# Fitting a Minibinder to a Bacillales UPF0102 Protein

A site built largely from strands and loops poses a mixed chemical problem: a binder must cover nonpolar side chains without leaving nearby charges and backbone groups deprived of partners. Here such a site belongs to the UPF0102 protein B8V81_4647 from Bacillales, and the binder is a helical minibinder of 77 residues.

Target sequence: MKKRPIGKESRGAAHAAGSGAGQPVRSPRSDRRKESGRIGEDAAAAWLERGGLRLLERNWRCRLGELDLIAEDGGTLVFIEVRSARTGSRFGSAAEALHGRKQLKVRQVAGVYLQQKGWDGRPIRFDAAAVTLDASGLRALEVLHVKNAF

Starting binder sequence: DIIRAFLRKSKSLPKKKLYKFLKDNIEKLARTYKKNKKSYSEEEIKELRRIAASQFPEFLKSKPRRPFRQFVEALNQ

This is the structural model for those sequences.
Amino acid sequence: MKKRPIGKESRGAAHAAGSGAGQPVRSPRSDRRKESGRIGEDAAAAWLERGGLRLLERNWRCRLGELDLIAEDGGTLVFIEVRSARTGSRFGSAAEALHGRKQLKVRQVAGVYLQQKGWDGRPIRFDAAAVTLDASGLRALEVLHVKNAF
Amino acid sequence: DIIRAFLRKSKSLPKKKLYKFLKDNIEKLARTYKKNKKSYSEEEIKELRRIAASQFPEFLKSKPRRPFRQFVEALNQ
């Protein structure tokens, strides 16, 4: 029997899944916030991995909400909330700090994650990662990681 | 000591004044925490971590000095 050649395949009309939802209104300010958020999350993820954490999930979602980063620190499962701010911005203009209602929501969503993975009973931790961005919001300058932040 | 004074002030000061206290005293807070770490309860340490995380957005804007980073690293241990 001849071996099947390995090469490009075309199997009809199949296509890769893409973003199916367009955004009905896009503004330069909204686009910069989304890009700055991704910059901050990418920087936090890279910093945490260099610090020895193994990243499992990014932007994990369920019906109750979303988790920014999920990682392992040895045997401990860690849920990390990322906050970023630009250097030189006004006091109080940064993204909201972690407050009690947000902390409760994060804990609820983490519970769903644990149940879906069948990891109930694993040691868990909730951390914060703070990212300094430059004035443009497009470059991360510094990451500070606080363990057991909430 | 200054750690416990900071924890008491954190209960009553508005966020901006608490930030200023932290900024003005960060070196002393870091030194005192490192020296006396074993004398603080788990609840006190947990509250210090919560406060540090809550103040991150403002320290991020001013490029926190090395003492703030050192304080956070000590809290992580």

All structures and outcomes below are computed from models of the interface, and none is measured. Each candidate is made from the current lead, the best design so far, and compared with it. Substitutions always refer to the binder.

## 1. L60I/R69M

Binder Leu60, in a loop, rests against target Ala130 and Thr132. Binder Arg69, in helix 4, touches target Leu144 and forms a salt bridge with Glu142. Predicted binding is weaker after the two substitutions, and the candidate cannot be placed reliably on the target. Losing the salt bridge is a plausible cause, although isoleucine's different branching may also matter.

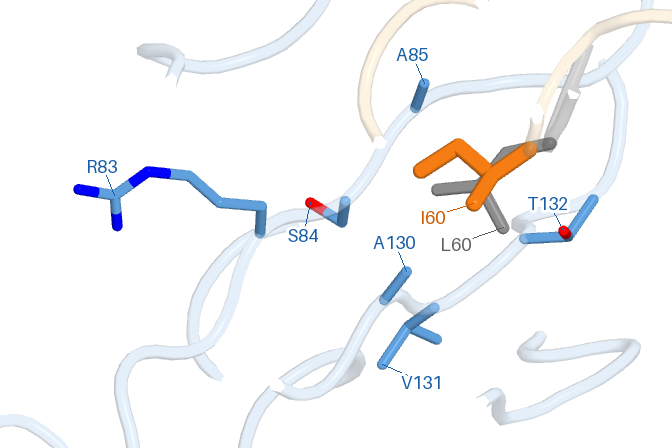
L60I near target Ala85, Ala130 and Thr132, with the old side chain gray, the new one orange and target residues blue. The close-ups each come from a single predicted structure, whose polar contacts are dashed; the discussion ignores those that don't recur across predictions.

## 2. F56L/R69M

The same Arg69 substitution now accompanies a change at binder Phe56, which reaches from helix 3 to target Ala130, Leu144 and Val146. The pair is computed to be unfavorable, and its binding geometry is uncertain. Suspicion falls on the shared R69M, though neither candidate isolates it.

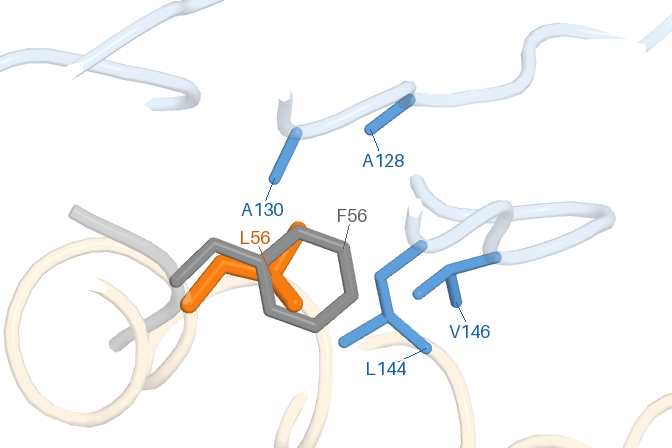
F56L beside target Ala130, Leu144 and Val146.

## 3. Y19F

Binder Tyr19, in helix 2, lies against target Phe91. Removing its hydroxyl leaves predicted binding essentially unchanged, and the starting design remains the lead. Phenylalanine keeps the contact, suggesting that the hydroxyl contributes little.

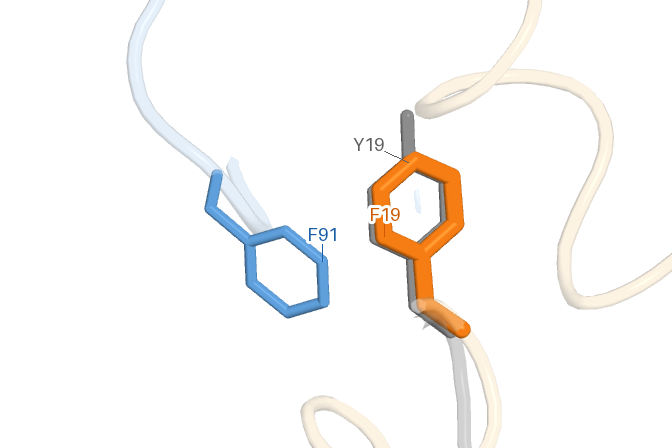
Y19F beside target Phe91.

## 4. R49S/P57E

In binder helix 3, Arg49 contacts target Val146 and Asn148, while Pro57 grazes target Ala85 and Ala94. Replacing both is predicted to weaken binding greatly. No dependable complex emerges, but serine may be too short to substitute for arginine, or glutamate may bring charge too near nonpolar groups.

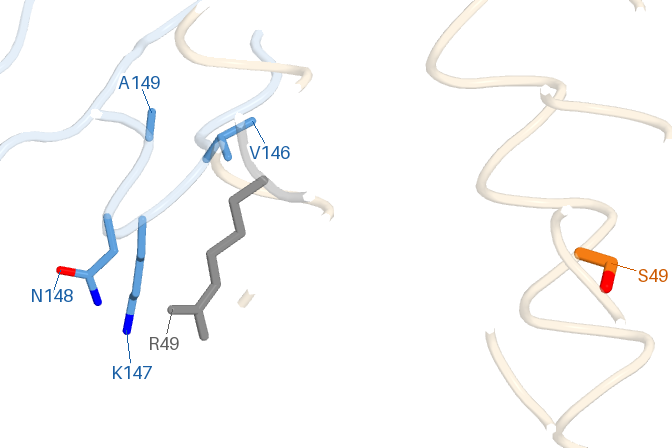
R49S, overlaid on the earlier design's pose, near target Val146, Lys147 and Asn148.

## 5. S54P

Binder Ser54, also in helix 3, makes only glancing contact with target Ala97. With proline here, predicted binding is much weaker and the binder's placement is unclear. Proline lacks a backbone amide hydrogen and probably distorts this interface helix.

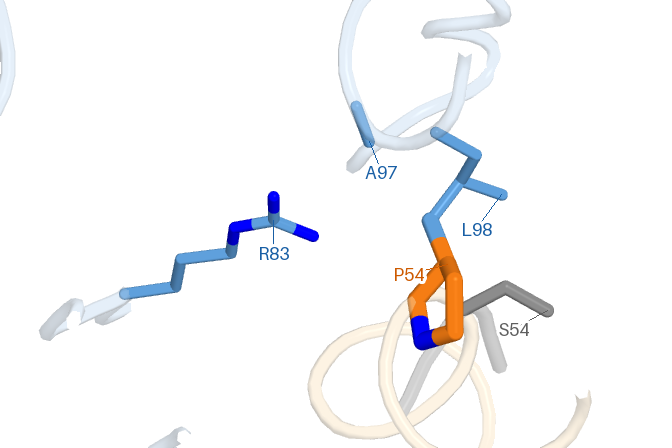
S54P near target Arg83, Ala97 and Leu98.

## 6. K16V/F56L

Binder Lys16, in helix 2, touches target Phe91, and binder Phe56 covers target Ala130, Leu144 and Val146. The combination is computed to be roughly neutral and is not retained. Valine and leucine preserve those contacts. Leucine thus appears acceptable at position 56, further implicating R69M in candidate 2.

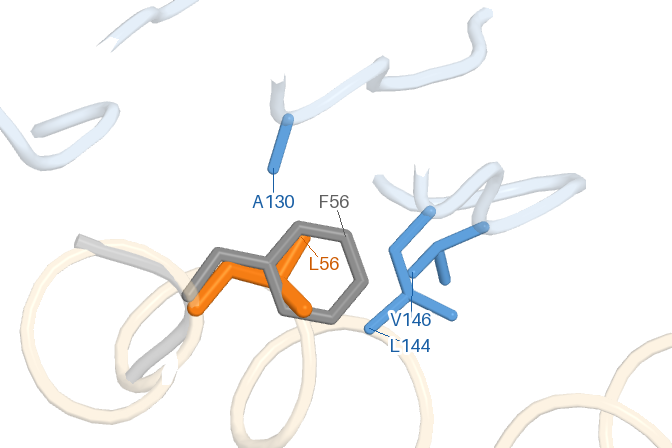
F56L with target Ala130, Leu144 and Val146.

## 7. F56W/N76E

Binder Phe56 changes together with Asn76 of helix 4, which touches target Val146 and hydrogen bonds to the backbone of His145 and Lys147. Predicted binding is far weaker, with no trustworthy arrangement of the partners. Tryptophan may be too bulky, and glutamate cannot donate hydrogen bonds as asparagine's amide does. Either could be responsible.

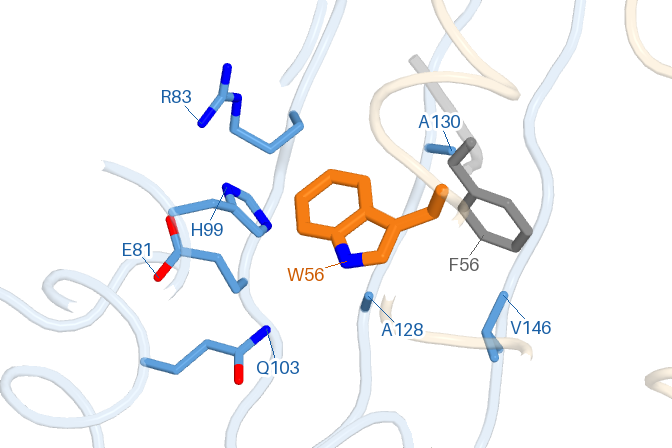
F56W near target Arg83, Ala128, Ala130 and Val146.

## 8. E58K

Binder Glu58, in helix 3, leans on target Phe91 and hydrogen bonds to the backbone of Gly92. Reversing its charge has little effect on predicted binding, so the lead stands.

Lysine keeps the Phe91 contact but loses the hydrogen bond. Binder Lys16 and Tyr19 leave that ring as binder Lys61 reaches it, and Phe56 gains target Ala128 and Ala129. These exchanges may roughly cancel.

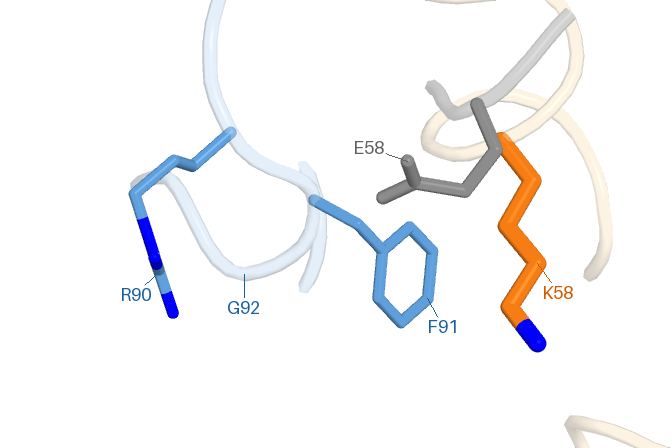
E58K beside target Arg90, Phe91 and Gly92.

## 9. E58L

The same glutamate, beside target Phe91 and Gly92, now becomes leucine. This substitution is predicted to strengthen binding, and the candidate becomes the current lead.

Leu58 still meets Phe91, although the hydrogen bond disappears and binder Arg69 loses its packing against target Glu142. Since either charge performs similarly at position 58, the likely advantage is having a wholly nonpolar side chain next to the aromatic ring.

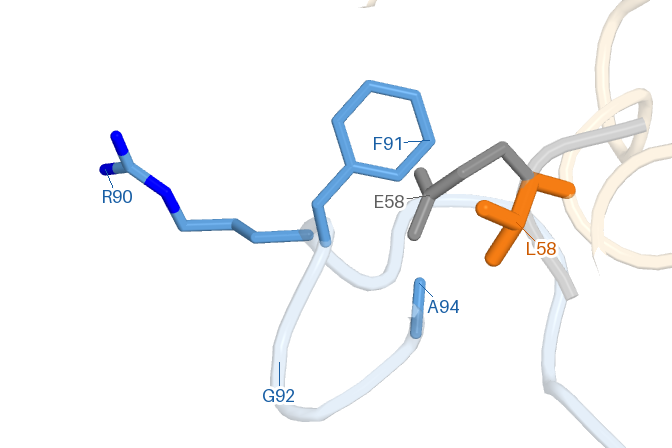
E58L beside target Phe91, Gly92 and Ala94.

## 10. K16E/F56H

In the current lead, binder Lys16 has no persistent target partner, and Phe56 rests on target Leu144. Changing both is computed to be strongly unfavorable.

Glu16 remains unengaged, while His56 keeps Leu144 and hydrogen bonds to target Thr132. The binder shifts, gaining other polar contacts, but its Pro57, Arg69 and Val72 lose target Ala130, Trp47 and Val146, respectively. The new bonds apparently do not repay the disturbed packing.

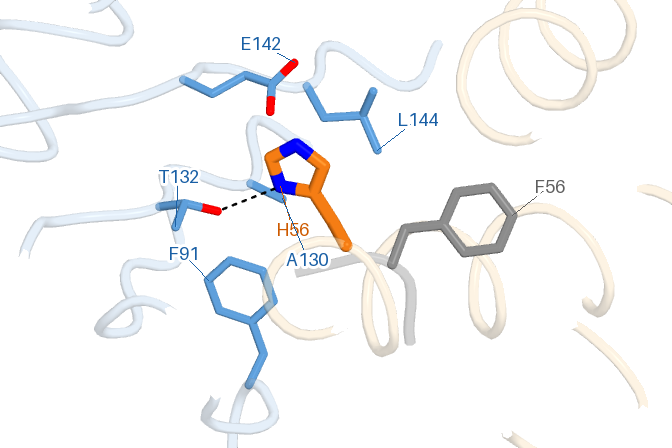
F56H among target Ala130, Thr132, Glu142 and Leu144.

## 11. P14G/L60Y

Both binder positions lie in loops: Pro14 makes no lasting target contact, and Leu60 touches target Thr132. Predicted binding is weaker for this candidate.

Tyr60 extends to target Thr87 and Leu141 as well as Thr132, while binder Arg69 leaves target Trp47. Glycine's flexibility may outweigh the broader contact, but the two effects are not separated.

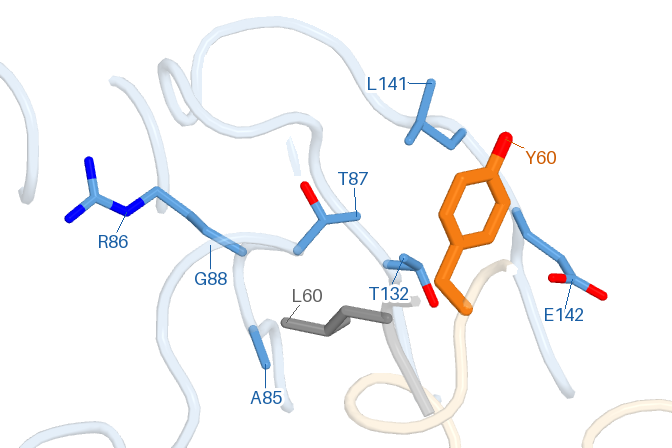
L60Y near target Thr87, Thr132 and Leu141.

## 12. F56H/L60Y

Binder Phe56 and Leu60 contact target Leu144 and Thr132, respectively. Together these substitutions are predicted to weaken binding sharply.

His56 hydrogen bonds to target Thr132 and Glu142, and Tyr60 again reaches target Thr87 and Leu141. Yet the binder moves and loses the same packing as in candidate 10, suggesting that polar histidine suits position 56 poorly.

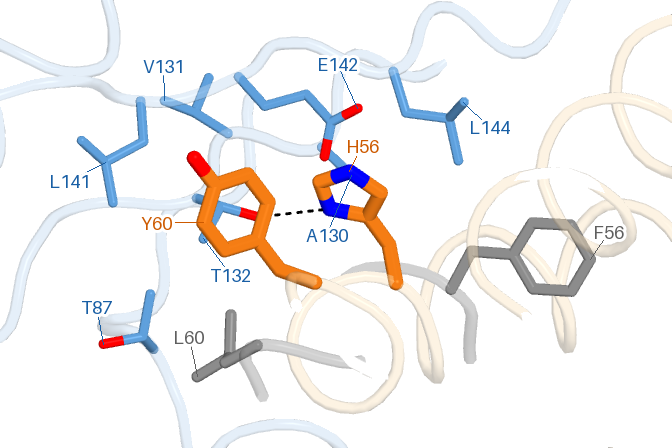
F56H and L60Y with target Thr87, Thr132, Leu141, Glu142 and Leu144.

## 13. K16E/R50Q

Binder Lys16 lacks a steady partner, while Arg50, in helix 3, brushes target Leu98, Gln103 and Ala149. The computed effect is unfavorable.

Glu16 only skims target Phe91, and Gln50 skims target Ala149 and Phe150. Elsewhere contacts are gained, including a salt bridge from binder Arg65 to target Glu142, so the contacts do not explain the decline.

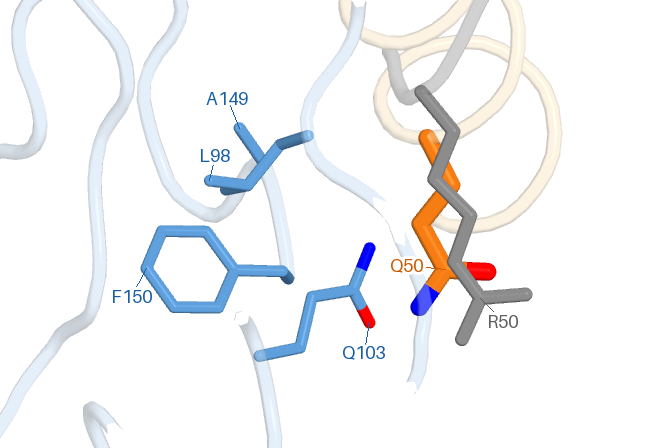
R50Q near target Leu98, Gln103, Ala149 and Phe150.

## 14. R31K

Binder Arg31, in helix 2, has no consistent contact with the target. Lysine here is predicted to weaken binding. It also makes no steady contact, but the binder repositions and, among other changes, its Leu58 leaves target Phe91. The effect is presumably indirect, perhaps acting through the binder's own fold.

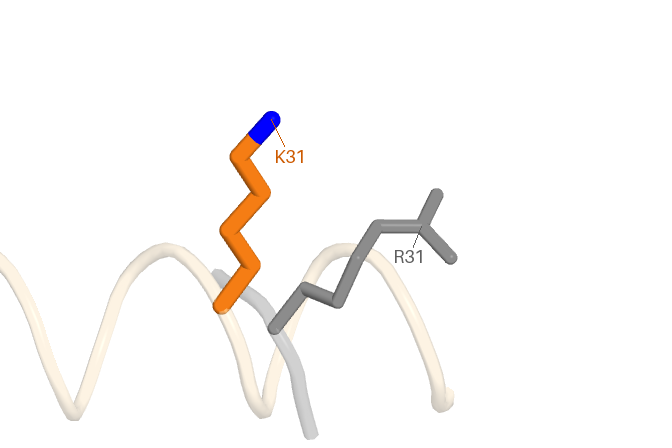
R31K, with no target residue close enough to be drawn.

## 15. R49K/A53I

Binder Arg49 and Ala53, a turn apart in helix 3, both touch target Val146, and Arg49 also meets target Asn148. Predicted binding is stronger, and both substitutions join E58L in the current lead.

Both new residues keep Val146, and Lys49 hydrogen bonds to the backbone of target Lys147 and Asn148. As the binder shifts, its Lys46 gains target Phe150 and its Phe56 gains target Ala130 and Glu142, although some other packing is lost. Lysine's hydrogen bonds, isoleucine's larger nonpolar surface, or both may supply the benefit.

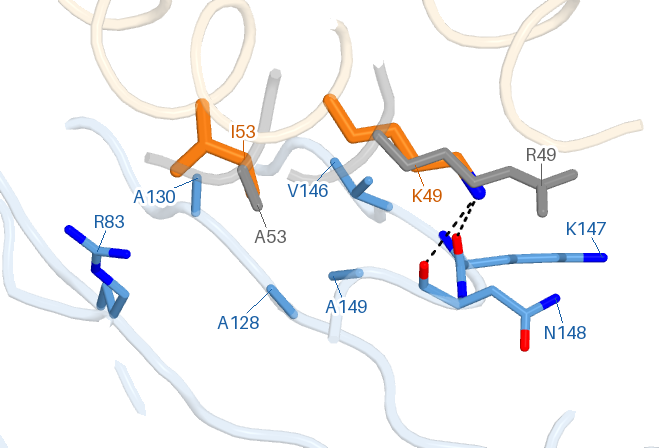
R49K and A53I near target Ala128, Val146, Lys147 and Asn148.

## 16. K49L/Q55F

Binder Lys49 makes those backbone hydrogen bonds, while Gln55, in the same helix, lightly touches target Phe91. This pair is computed to be highly unfavorable, and the complex is poorly defined. Leucine's side chain cannot hydrogen bond, which offers one explanation, although the added phenylalanine may contribute.

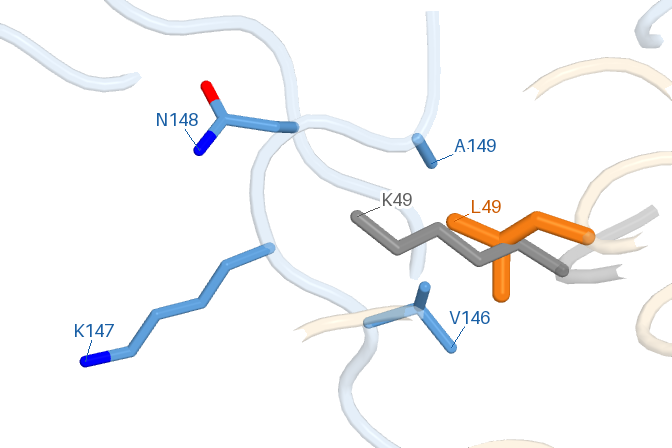
K49L beside target Val146, Lys147 and Asn148.

## 17. N76Y

Binder Asn76 still hydrogen bonds to the backbone of target His145 and Lys147. With tyrosine, predicted binding is far weaker, and no reliable placement is found. Consistent with candidate 7, this single substitution suggests that the target backbone here needs a compact amide as its partner.

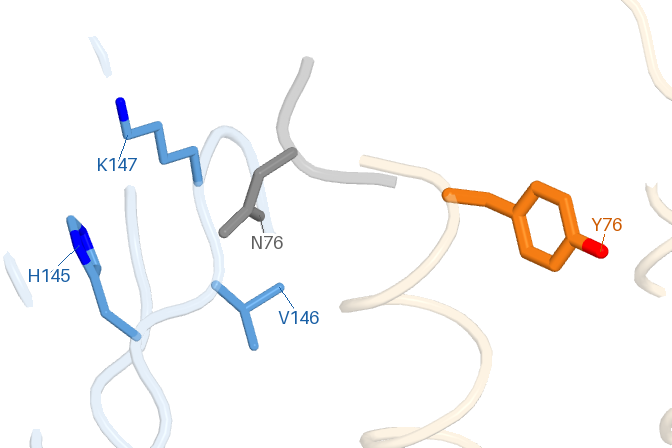
N76Y, overlaid on the earlier design's pose, with target His145, Val146 and Lys147.

## 18. K15Q/R69Y

Binder Lys15, in helix 2, contacts target Phe91. Binder Arg69 touches target Trp47, pairs with Glu142 and hydrogen bonds to the Val143 backbone. Replacing them is predicted to weaken binding severely.

Neither new residue holds a target contact, and the displaced binder also loses the salt bridge from its Arg65 to target Glu142. As in the R69M candidates, removing Arg69 is a likely but unisolated cause.

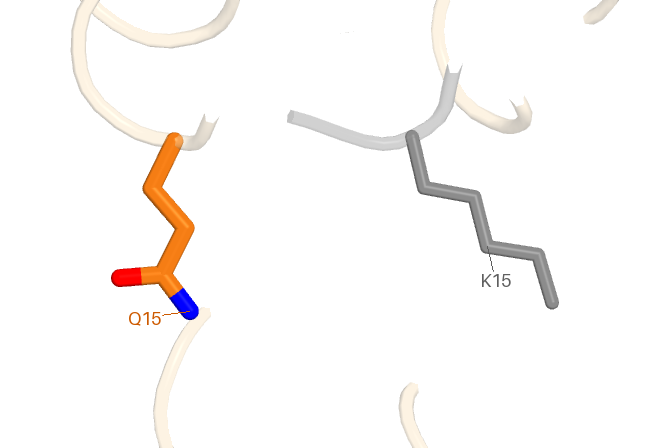
K15Q, with the old binder overlaid on the new pose and no target residue close enough to be drawn.

## 19. R50Q/L60Y

Binder Arg50 now just reaches target Gln103, while Leu60 lies against target Thr132, Leu141 and Glu142. The pair is computed to be favorable and is carried forward.

Gln50 nestles against target Leu98 and hydrogen bonds to the backbone of Leu98 and Ala149. Tyr60 covers target Thr87, Thr132 and Leu141, and binder Ile53 gains target Arg83 and Ala128. Both substitutions appear in earlier unfavorable candidates, so either their former partners carry those penalties or the geometry after R49K/A53I suits them better.

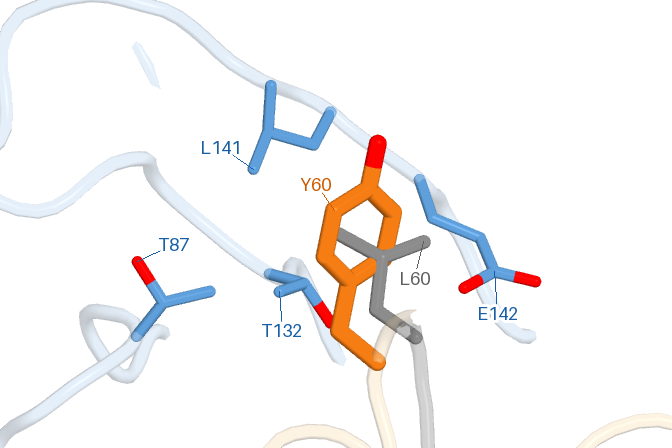
L60Y with target Thr87, Thr132, Leu141 and Glu142.

## What the target wants from a binder

Candidate 19, carrying R49K/R50Q/A53I/E58L/L60Y, is the best design overall. Its interface is modelled with confidence, and its predicted binding is far stronger than that of the starting design.

Final binder sequence: DIIRAFLRKSKSLPKKKLYKFLKDNIEKLARTYKKNKKSYSEEEIKELKQIAISQFPLFYKSKPRRPFRQFVEALNQ

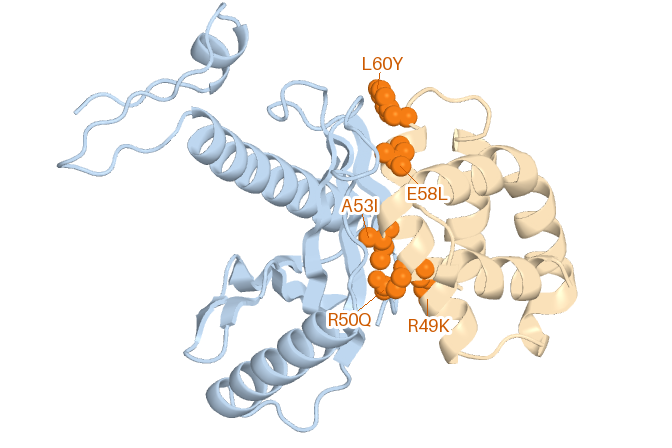
The final complex, with the target pale blue, the binder pale orange and side chains that differ from the start as orange spheres.

The predictions favor nonpolar side chains along binder helix 3: leucine at 58 against target Phe91, phenylalanine at 56 against target Leu144, and isoleucine at 53 against target Ala128 and Val146. Tyrosine at 60 extends the covered surface. Around this packing, they favor side chains that hydrogen bond to the target backbone, namely binder Lys49, Gln50 and Asn76, with binder Arg65 and Arg69 countering the charge of target Glu142. Of the retained substitutions, only E58L is supported on its own, the others as pairs.

The predictions disfavor proline at binder position 54, tyrosine at 76 and even the conservative R31K. Less directly, they argue against histidine at 56, serine or leucine at 49, and removal of Arg69. Added hydrogen bonds appear most useful when the surrounding nonpolar packing is largely preserved.